Nanobody swaps against a Belliella stress responsive A/B barrel domain

The target is a stress responsive A/B barrel domain from Belliella, and the binder is a 113-residue nanobody.

Target sequence: MKSRRNFIRKVAFASATATLSGTLVAQSIESQQLYHQVFFWLKPEVNVEEFVIASKMLARCKSVLDFKVGTPADTTKRPVIDDSYSVACLVIFDSVEAHDSYQKDPIHLHFIEDHSAKWTDVKIYDFFV

Starting binder: DVQLQASGGGSVQAGGSLRLSCVASQNLSSSYSLGWYRQVPGSQRERVALIKDDIEKYAGSVEGRFTISRDNAKNSIYLQMNNLKPEDSAVYYCRAIGSLSYWGQGTQVTVSS

Modelled complex:
């Protein structure tokens, strides 16, 4: 588990070793994406389907490359599966800067203003791909 | 793998128009976000336009002048560039964003005053 911090740090420049897999080492053609994974726990009275539809406005935020939203899948139950959430969103960015811009986007701020009273908890996992 | 081939660059006087084309090697599903980027020497590559489903996004410097579009039957995306300015001079790249990201080769756009 220790290697995750080293992996995050300067992987794009350390990919000079990518000379084995490509000729793009000195070029800025290759980019890392930031995946912003969000899980919502909604209040019992909230209509999940309406919340899913409302969340799609987030796809319109300027810095968002792609947006996906869904609900817990009906996979076979296992102790390691946390299916207690109501809605999951995946928001894709080109960078941490793009993510920070998203947090300040008027569309994102309006979504929070209009809908934050609908959830009891939110959990976020941000990772590079 | 998706391979992308950009074309349509060239030289034009300020105020003129160009249309860039990008052809994919295979069908681009509706799940792809498709974009045009540009880069001048010494700068980071900047997103110019993005299209996903019915959502179009533009950099502020090109809004109202550039239009992104797609033609699924031709596996193609386009950038119509109107009222070109010298600061629009750059190498333009197309991009397809799915589970992986794919880039086209650049096409040079040069706008002279």
């Amino acid at each position: 588990m220790k290697s995750r911090r080293n992996f995050i740090r300067k992987v794009a420049f350390a990919s000079a070793t990518a000379t084995l897999s490509g000729t793009l080492v000195a070029q800025s053609i290759e980019s890392q994406q930031l995946y912003h994974q969000v899980f919502f726990w909604l209040k019992p009275e909230v209509n999940v389907e309406e919340f899913v539809i409302a969340s799609k406005m987030l796809a319109r935020c300027k810095s968002v490359l792609d947006f996906k939203v869904g609900t817990p899948a009906d996979t076979t139950k296992r102790p390691v599966i946390d299916d207690s959430y109501s809605v999951a969103c995946l928001v894709i960015f080109d960078s941490v800067e793009a993510h920070d811009s998203y947090q300040k986007d008027p569309i994102h701020l309006h979504f929070i203003e209009d809908h934050s009273a609908k959830w009891t908890d939110v959990k976020i996992y941000d990772f590079f791909v | 793998d998706v391979q992308l081939q950009a074309s349509g660059g060239g030289s034009v006087q300020a105020g003129g128009s160009l249309r860039l084309s990008c052809v994919a090697s295979q069908n681009l599903s509706s799940s792809y976000s498709l974009g045009w980027y540009r880069q001048v020497p010494g700068s980071q590559r900047e997103r110019v336009a993005l299209i996903k489903d019915d959502i179009e996004k533009y950099a502020g410097s090109v809004e109202g002048r550039f239009t992104i579009s797609r033609d699924n039957a031709k596996n193609s995306i386009y950038l119509q560039m109107n009222n070109l300015k010298p600061e629009d001079s750059a190498v333009y790249y197309c991009r397809a964003i799915g589970s992986l990201s794919y880039w086209g080769q650049g096409t040079q756009v040069t706008v002279s005053s």

The site spans the target's helical A59 and R60, the loop from C61 to V64 and the strand from L65 to K68, together with the loop residue D94. Each chain is numbered sequentially, without an antibody numbering scheme. Every structure and binding outcome here comes from computation, not experiment.

In the starting model, the binder's CDR2 sets L50 against target L65, I55 against A59 and R60, and K52 in a salt bridge with D66, while K57 hydrogen bonds to the target backbone. Binder S33 in CDR1 and R47 in the framework also bond to backbone. Target D94 meets the binder's framework Y37 and CDR3 R95, and binder I97 rests on L65.

Round 1. CDR2 takes two swaps, L to F at position 50 and I to T at position 55. Predicted target engagement is sharply reduced relative to the starting design, which remains the incumbent. Binder L50 lies against target L65, and I55 against A59 and R60, but the variant cannot be placed reliably. Phenylalanine adds rigid bulk and threonine removes nonpolar surface, so either could spoil the fit.

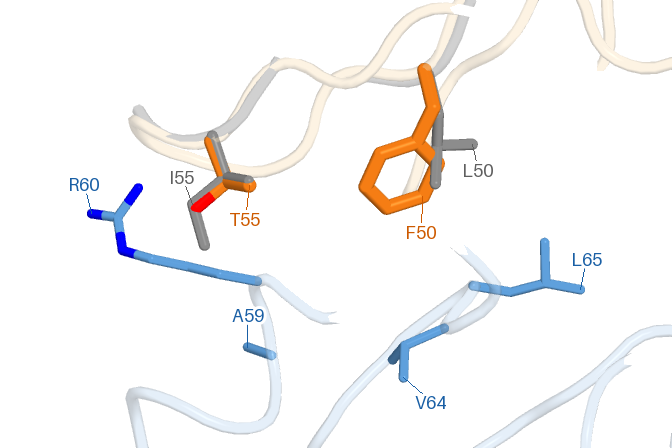
L to F at position 50 and I to T at position 55, overlaid on the earlier pose, with old side chains gray, new ones orange and target A59, R60, V64 and L65 blue. In every panel, a dashed line is a polar contact in that particular model; some don't hold up in repeat predictions, and the text doesn't count them.

Round 2. The swaps are L to Y at position 50 in CDR2 and I to F at position 97 in CDR3. The variant is predicted to bind more tightly and becomes the incumbent. Binder Y50 keeps the contact with target L65 and adds a hydrogen bond to its backbone. Where I97 meets only L65, F97 spreads across target Q33, L65, D66 and I92. Elsewhere, the backbone of binder Y58 bonds to target K62 and binder R95 settles against L65, while binder Y37 loses its hydrogen bond to D94. The rings plausibly cover the nonpolar patch around L65 more fully, though neither swap can be credited alone.

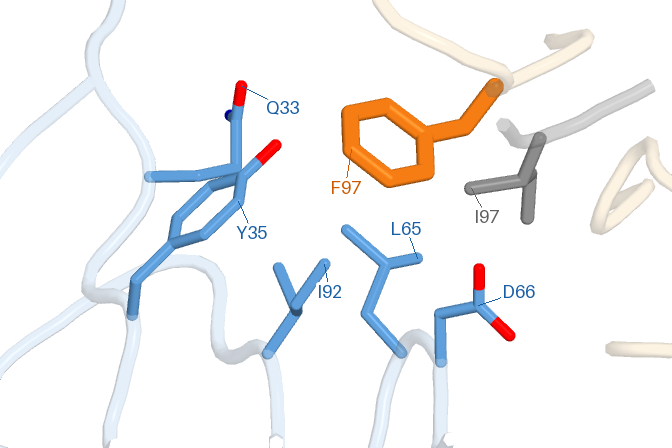
I to F at position 97, with target Q33, Y35, L65, D66 and I92.

Round 3. The computed effect of S to D at position 30 on binding is strongly detrimental. This CDR1 serine has no lasting contact with the target, yet the aspartate variant lacks a dependable binding mode. The added negative charge might disturb the loop, but the contacts do not explain the result.

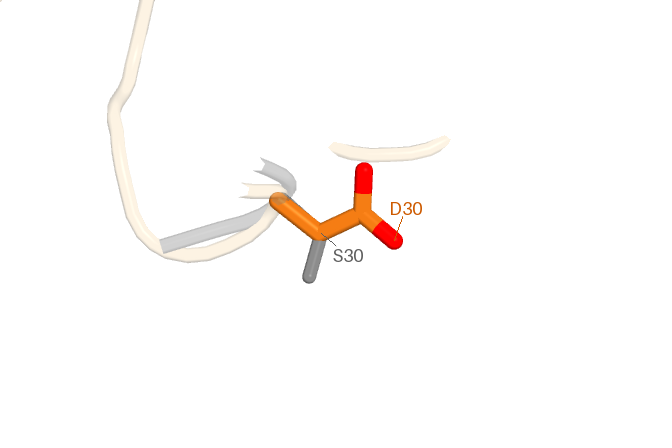
S to D at position 30, with no target residue near enough to draw.

Round 4. Per the model, S to I at position 33 in CDR1, with D to E at position 54 in CDR2, probably impairs recognition severely. In the incumbent, S33 hydrogen bonds to the backbone of target L65, and D54 forms a salt bridge with target R60. The variant's placement is uncertain. Isoleucine has no hydroxyl to make the backbone bond, and glutamate keeps the charge but carries it farther out. The first is the larger chemical change, although their effects are not separated.

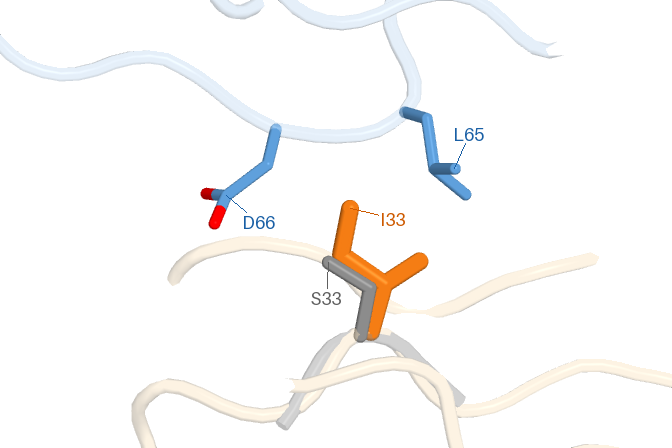
S to I at position 33, overlaid on the earlier pose beside target L65 and D66.

Round 5. With Y to G at position 50 and F to V at position 97, predicted engagement is reduced relative to the incumbent. G50 gives up the tyrosine's hold on target L65, and V97 retains only target Q33. The binder shifts, losing the contacts of its D54, I55 and R95 with target R60, A59 and L65, respectively. Binder Y37 regains target D94, while binder D53 approaches the similarly charged D66. Removing both rings probably leaves too little bulk around L65 to hold the previous orientation.

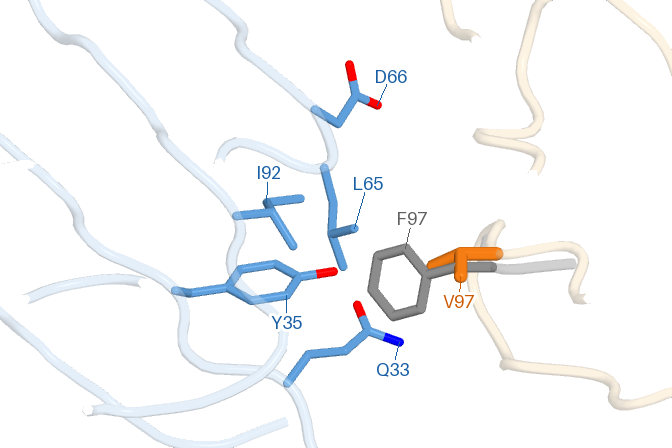
F to V at position 97, with target Q33, Y35, L65, D66 and I92.

Round 6. The variant with F to W at position 97 is expected to bind far more weakly than the incumbent. Binder F97 fits among target Q33, L65, D66 and I92, whereas tryptophan yields no convincing complex. Both residues are aromatic, so this single swap suggests that the larger indole is the wrong size or shape for the space.

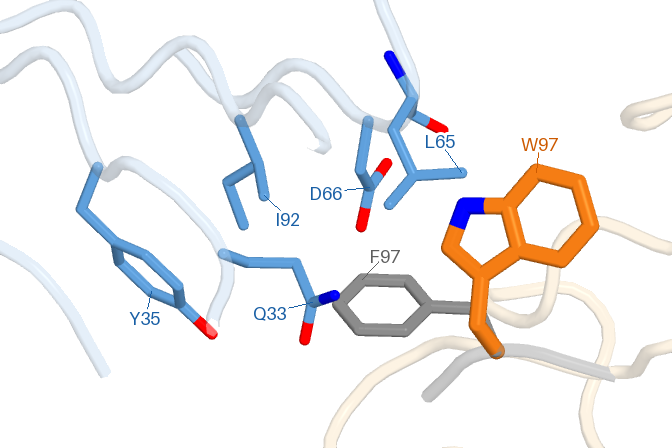
F to W at position 97, overlaid near target Q33, Y35, L65, D66 and I92.

Round 7. Combining I to Y at position 55 with F to Q at position 97 has a strongly detrimental effect on modelled binding. The incumbent uses I55 to cover target A59 and R60, and F97 to cover the patch around L65 and I92. The variant finds no clear seat. Tyrosine may crowd the helix, and glutamine's polar amide may be a poor partner for the nonpolar patch.

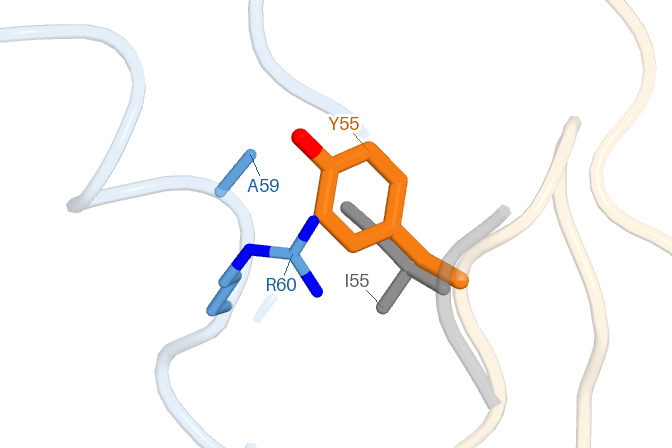
I to Y at position 55, overlaid beside target A59 and R60.

Round 8. CDR2 receives Y to D at position 50 and Y to E at position 58. The model indicates that recognition is probably much impaired, with no reliable arrangement of the chains. Binder Y50 contacts both the side chain and backbone of target L65, and aspartate would replace that ring with a negative charge near target D66. Binder Y58 bonds to target K62 through its own backbone, which glutamate could in principle still do. Position 50 is therefore the likelier cause, though this is an inference.

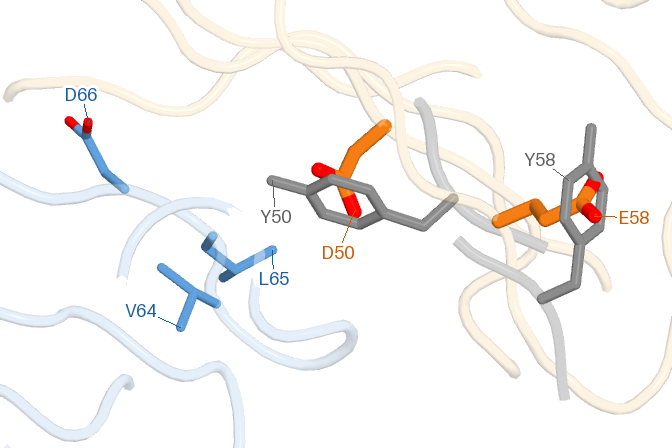
Y to D at position 50 and Y to E at position 58, with target V64, L65 and D66.

Round 9. After S to Y at position 33 and I to L at position 55, computed engagement falls far below the incumbent's. Neither the serine's bond to the target L65 backbone nor the isoleucine's contact with A59 and R60 can be traced in the poorly defined complex. Tyrosine keeps a hydroxyl but holds it much farther out, and leucine keeps the volume but moves the branch point. Geometry may matter at either position as much as chemical class.

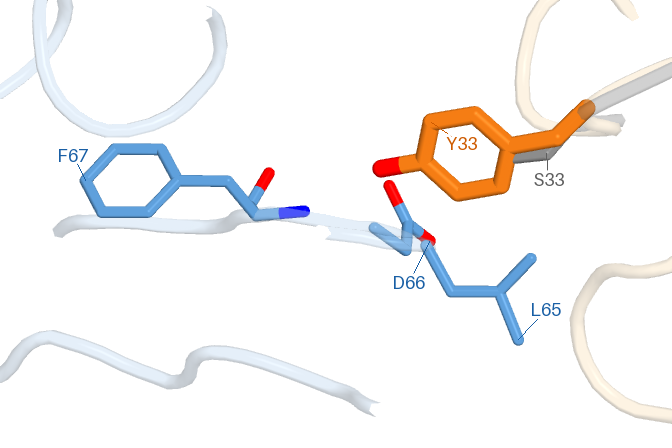
S to Y at position 33, overlaid near target L65, D66 and F67.

Round 10. The swaps are D to E at position 53 in CDR2 and G to R at position 98 in CDR3. The variant is predicted to bind more tightly, and both swaps join Y50 and F97 in the incumbent. Position 53 makes no persistent target contact with either acid. G98 also has none, while R98 just grazes target D66. A positive charge near that aspartate could help, as could a less flexible CDR3, but so faint a contact does not establish the cause.

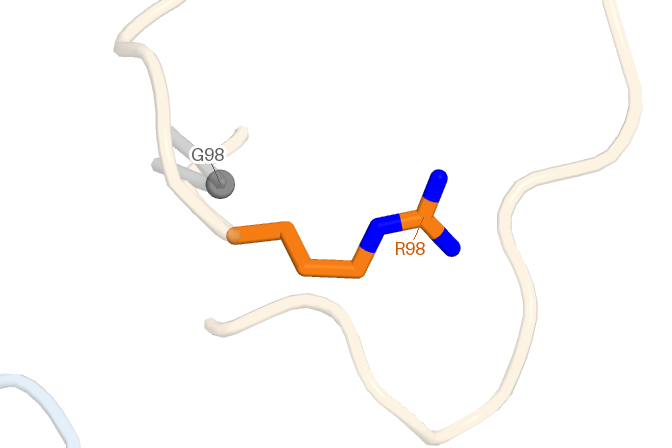
G to R at position 98, with no target residue near enough to draw.

Round 11. In CDR3, the predicted effect of R to Y at position 95 and F to L at position 97 is highly unfavorable. Binder R95 lies along target L65 and forms a salt bridge with D94, while F97 covers target Q33, L65 and I92. No trustworthy pose emerges for the variant. Tyrosine cannot supply the charge and leucine lacks the broad, flat ring, so either loss may contribute.

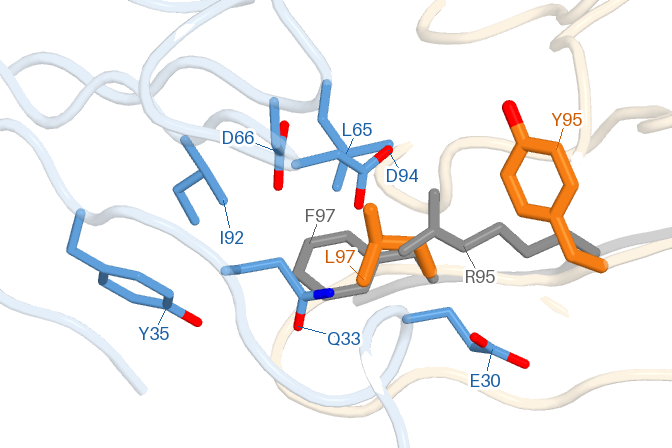
R to Y at position 95 and F to L at position 97, overlaid near target residues including Q33, L65, I92 and D94.

Round 12. Per the model, R to G at position 98 and S to G at position 101 probably weaken recognition greatly. Binder R98 and S101 only brush target D66 and Q33, respectively, which hardly accounts for the variant's lack of a defined pose. Earlier incumbents carry G98, so the difficulty may lie with G101 or with the flexibility of both glycines together in CDR3.

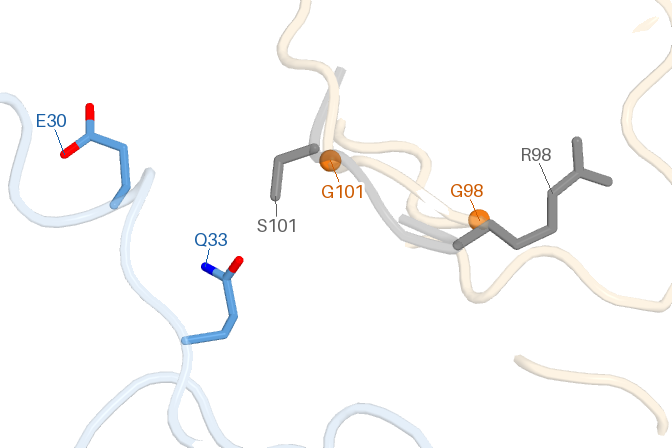
R to G at position 98 and S to G at position 101, overlaid near target E30 and Q33.

Round 13. With K to N at position 52 alone, predicted engagement is greatly reduced. This CDR2 lysine forms a salt bridge with target D66 while sitting near the positive target K68. Asparagine would relieve any repulsion, but it is short and neutral, and the variant has no settled position. The attraction to D66 appears to outweigh the cost of approaching K68.

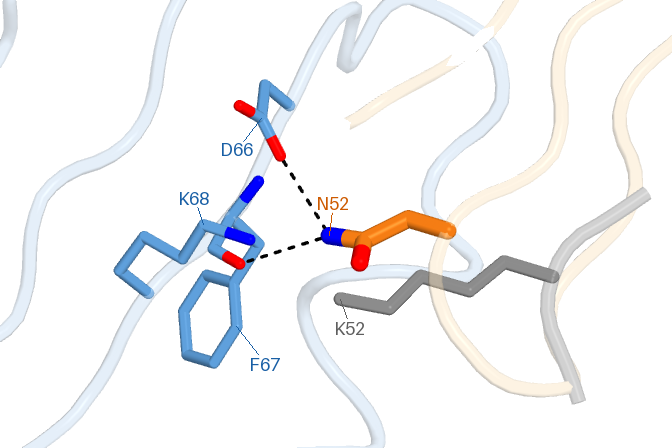
K to N at position 52, with target D66, F67 and K68.

Round 14. The variant with K to L at position 57 in CDR2 is modelled as binding far more weakly than the incumbent. Binder K57 hydrogen bonds to the backbone of target A59, C61 and V64, and lies against R60 and K62. Its amino group suits the carbonyl oxygens available where a helix turns into a loop. Leucine's side chain cannot donate such bonds, which probably explains why no credible complex forms in the model.

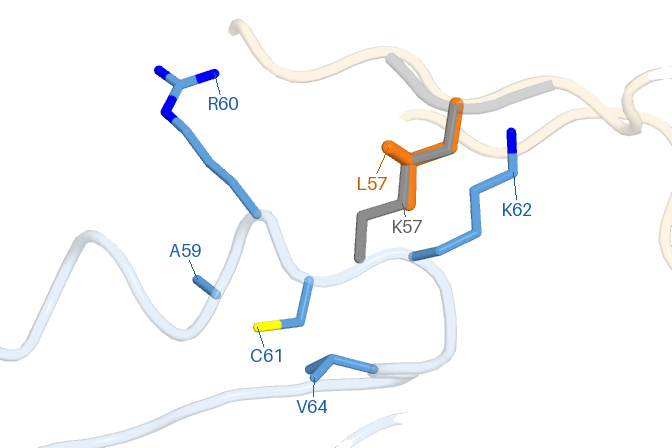
K to L at position 57, overlaid near target A59, R60, C61, K62 and V64.

Round 15. The computed effect of S to Y at position 31 in CDR1 is strongly detrimental. The serine makes only glancing contact with target D66, and the tyrosine variant cannot be positioned with confidence. That contact explains little, although a large ring might distort the loop carrying binder S33.

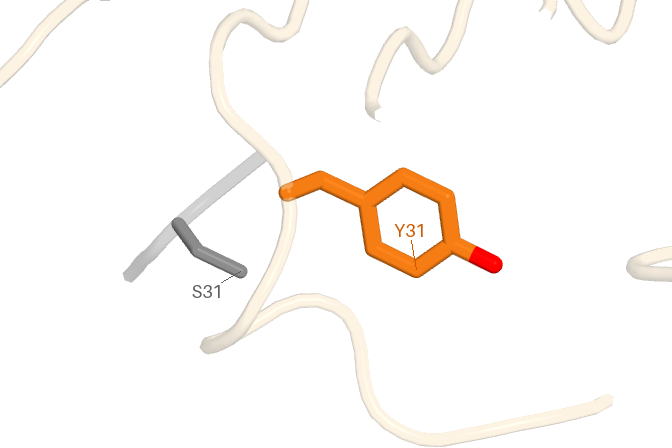
S to Y at position 31, with no target residue near enough to draw.

Round 16. CDR3 takes F to I at position 97 and S to D at position 99. According to the model, recognition probably suffers badly, and the binding mode is unresolved. Binder F97 spans target Q33, L65 and I92, whereas the starting design's isoleucine reaches only L65. Binder S99 skims target Y35, where a charged aspartate may be costly to shield from water. Since I97 supports a pose in the starting design, it may not be the whole cause.

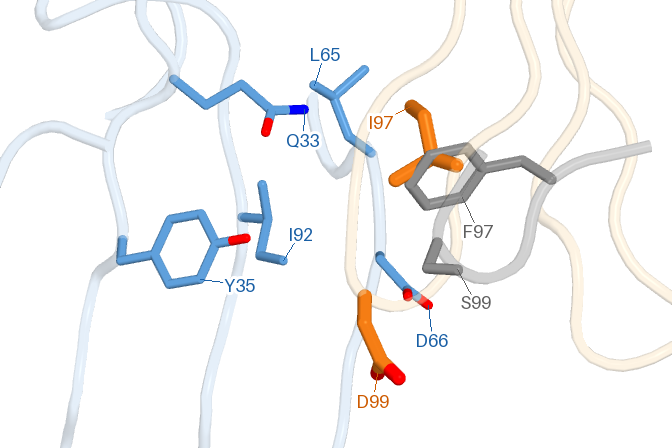
F to I at position 97 and S to D at position 99, with target Q33, Y35, L65, D66 and I92.

Round 17. With S to G at position 99, predicted engagement is improved relative to the incumbent, and the swap is kept. The serine lightly touches target Y35, and the glycine lightly touches both Q33 and Y35. The binder's framework W103 also comes to rest on target I29. Glycine may let CDR3 adopt a shape that brings this edge of the binder closer, an indirect benefit of removing a side chain.

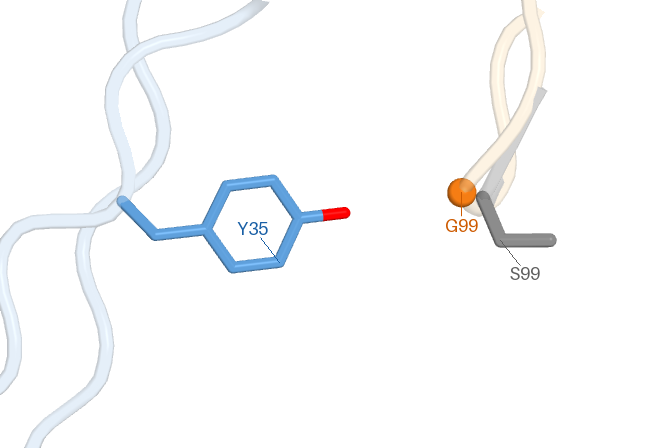
S to G at position 99 beside target Y35, with the earlier binder overlaid on the new pose.

The best design overall is the round 17 variant, which has a confidently modelled interface and is predicted to bind far better than the start. It carries L to Y at position 50, D to E at position 53, I to F at position 97, G to R at position 98 and S to G at position 99.

Final binder: DVQLQASGGGSVQAGGSLRLSCVASQNLSSSYSLGWYRQVPGSQRERVAYIKEDIEKYAGSVEGRFTISRDNAKNSIYLQMNNLKPEDSAVYYCRAFRGLSYWGQGTQVTVSS

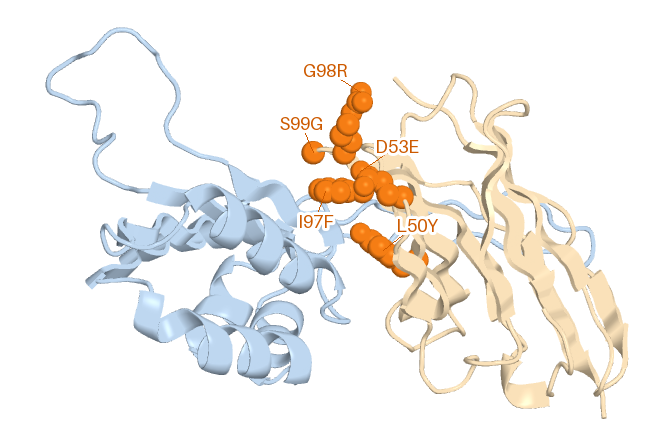
The whole final complex, with the target pale blue, the binder pale orange and side chains that differ from the start as orange spheres.

The predictions favor a binder that covers target L65 with aromatic rings: a tyrosine at position 50 that also bonds to backbone, and a phenylalanine at position 97 that extends to target Q33 and I92. They also favor lysine at binder position 57, for the backbone at the end of the target helix, and at position 52, for target D66. Single swaps support F97, K52 and K57 directly. Contacts and paired swaps suggest, less firmly, keeping the binder's small hydroxyl at 33, isoleucine at 55, aspartate at 54 facing target R60 and arginine at 95 facing target D94.

At the edge of the interface, the predictions favor glycine at binder position 99, and E53 with R98 as a pair. They argue against tryptophan at 97, removing both rings at 50 and 97, or trading the lysines for the neutral residues tried. They also disfavor aspartate at 30, tyrosine at 31 and glycines at 98 and 101 together, so a position with little target contact is not necessarily free to change.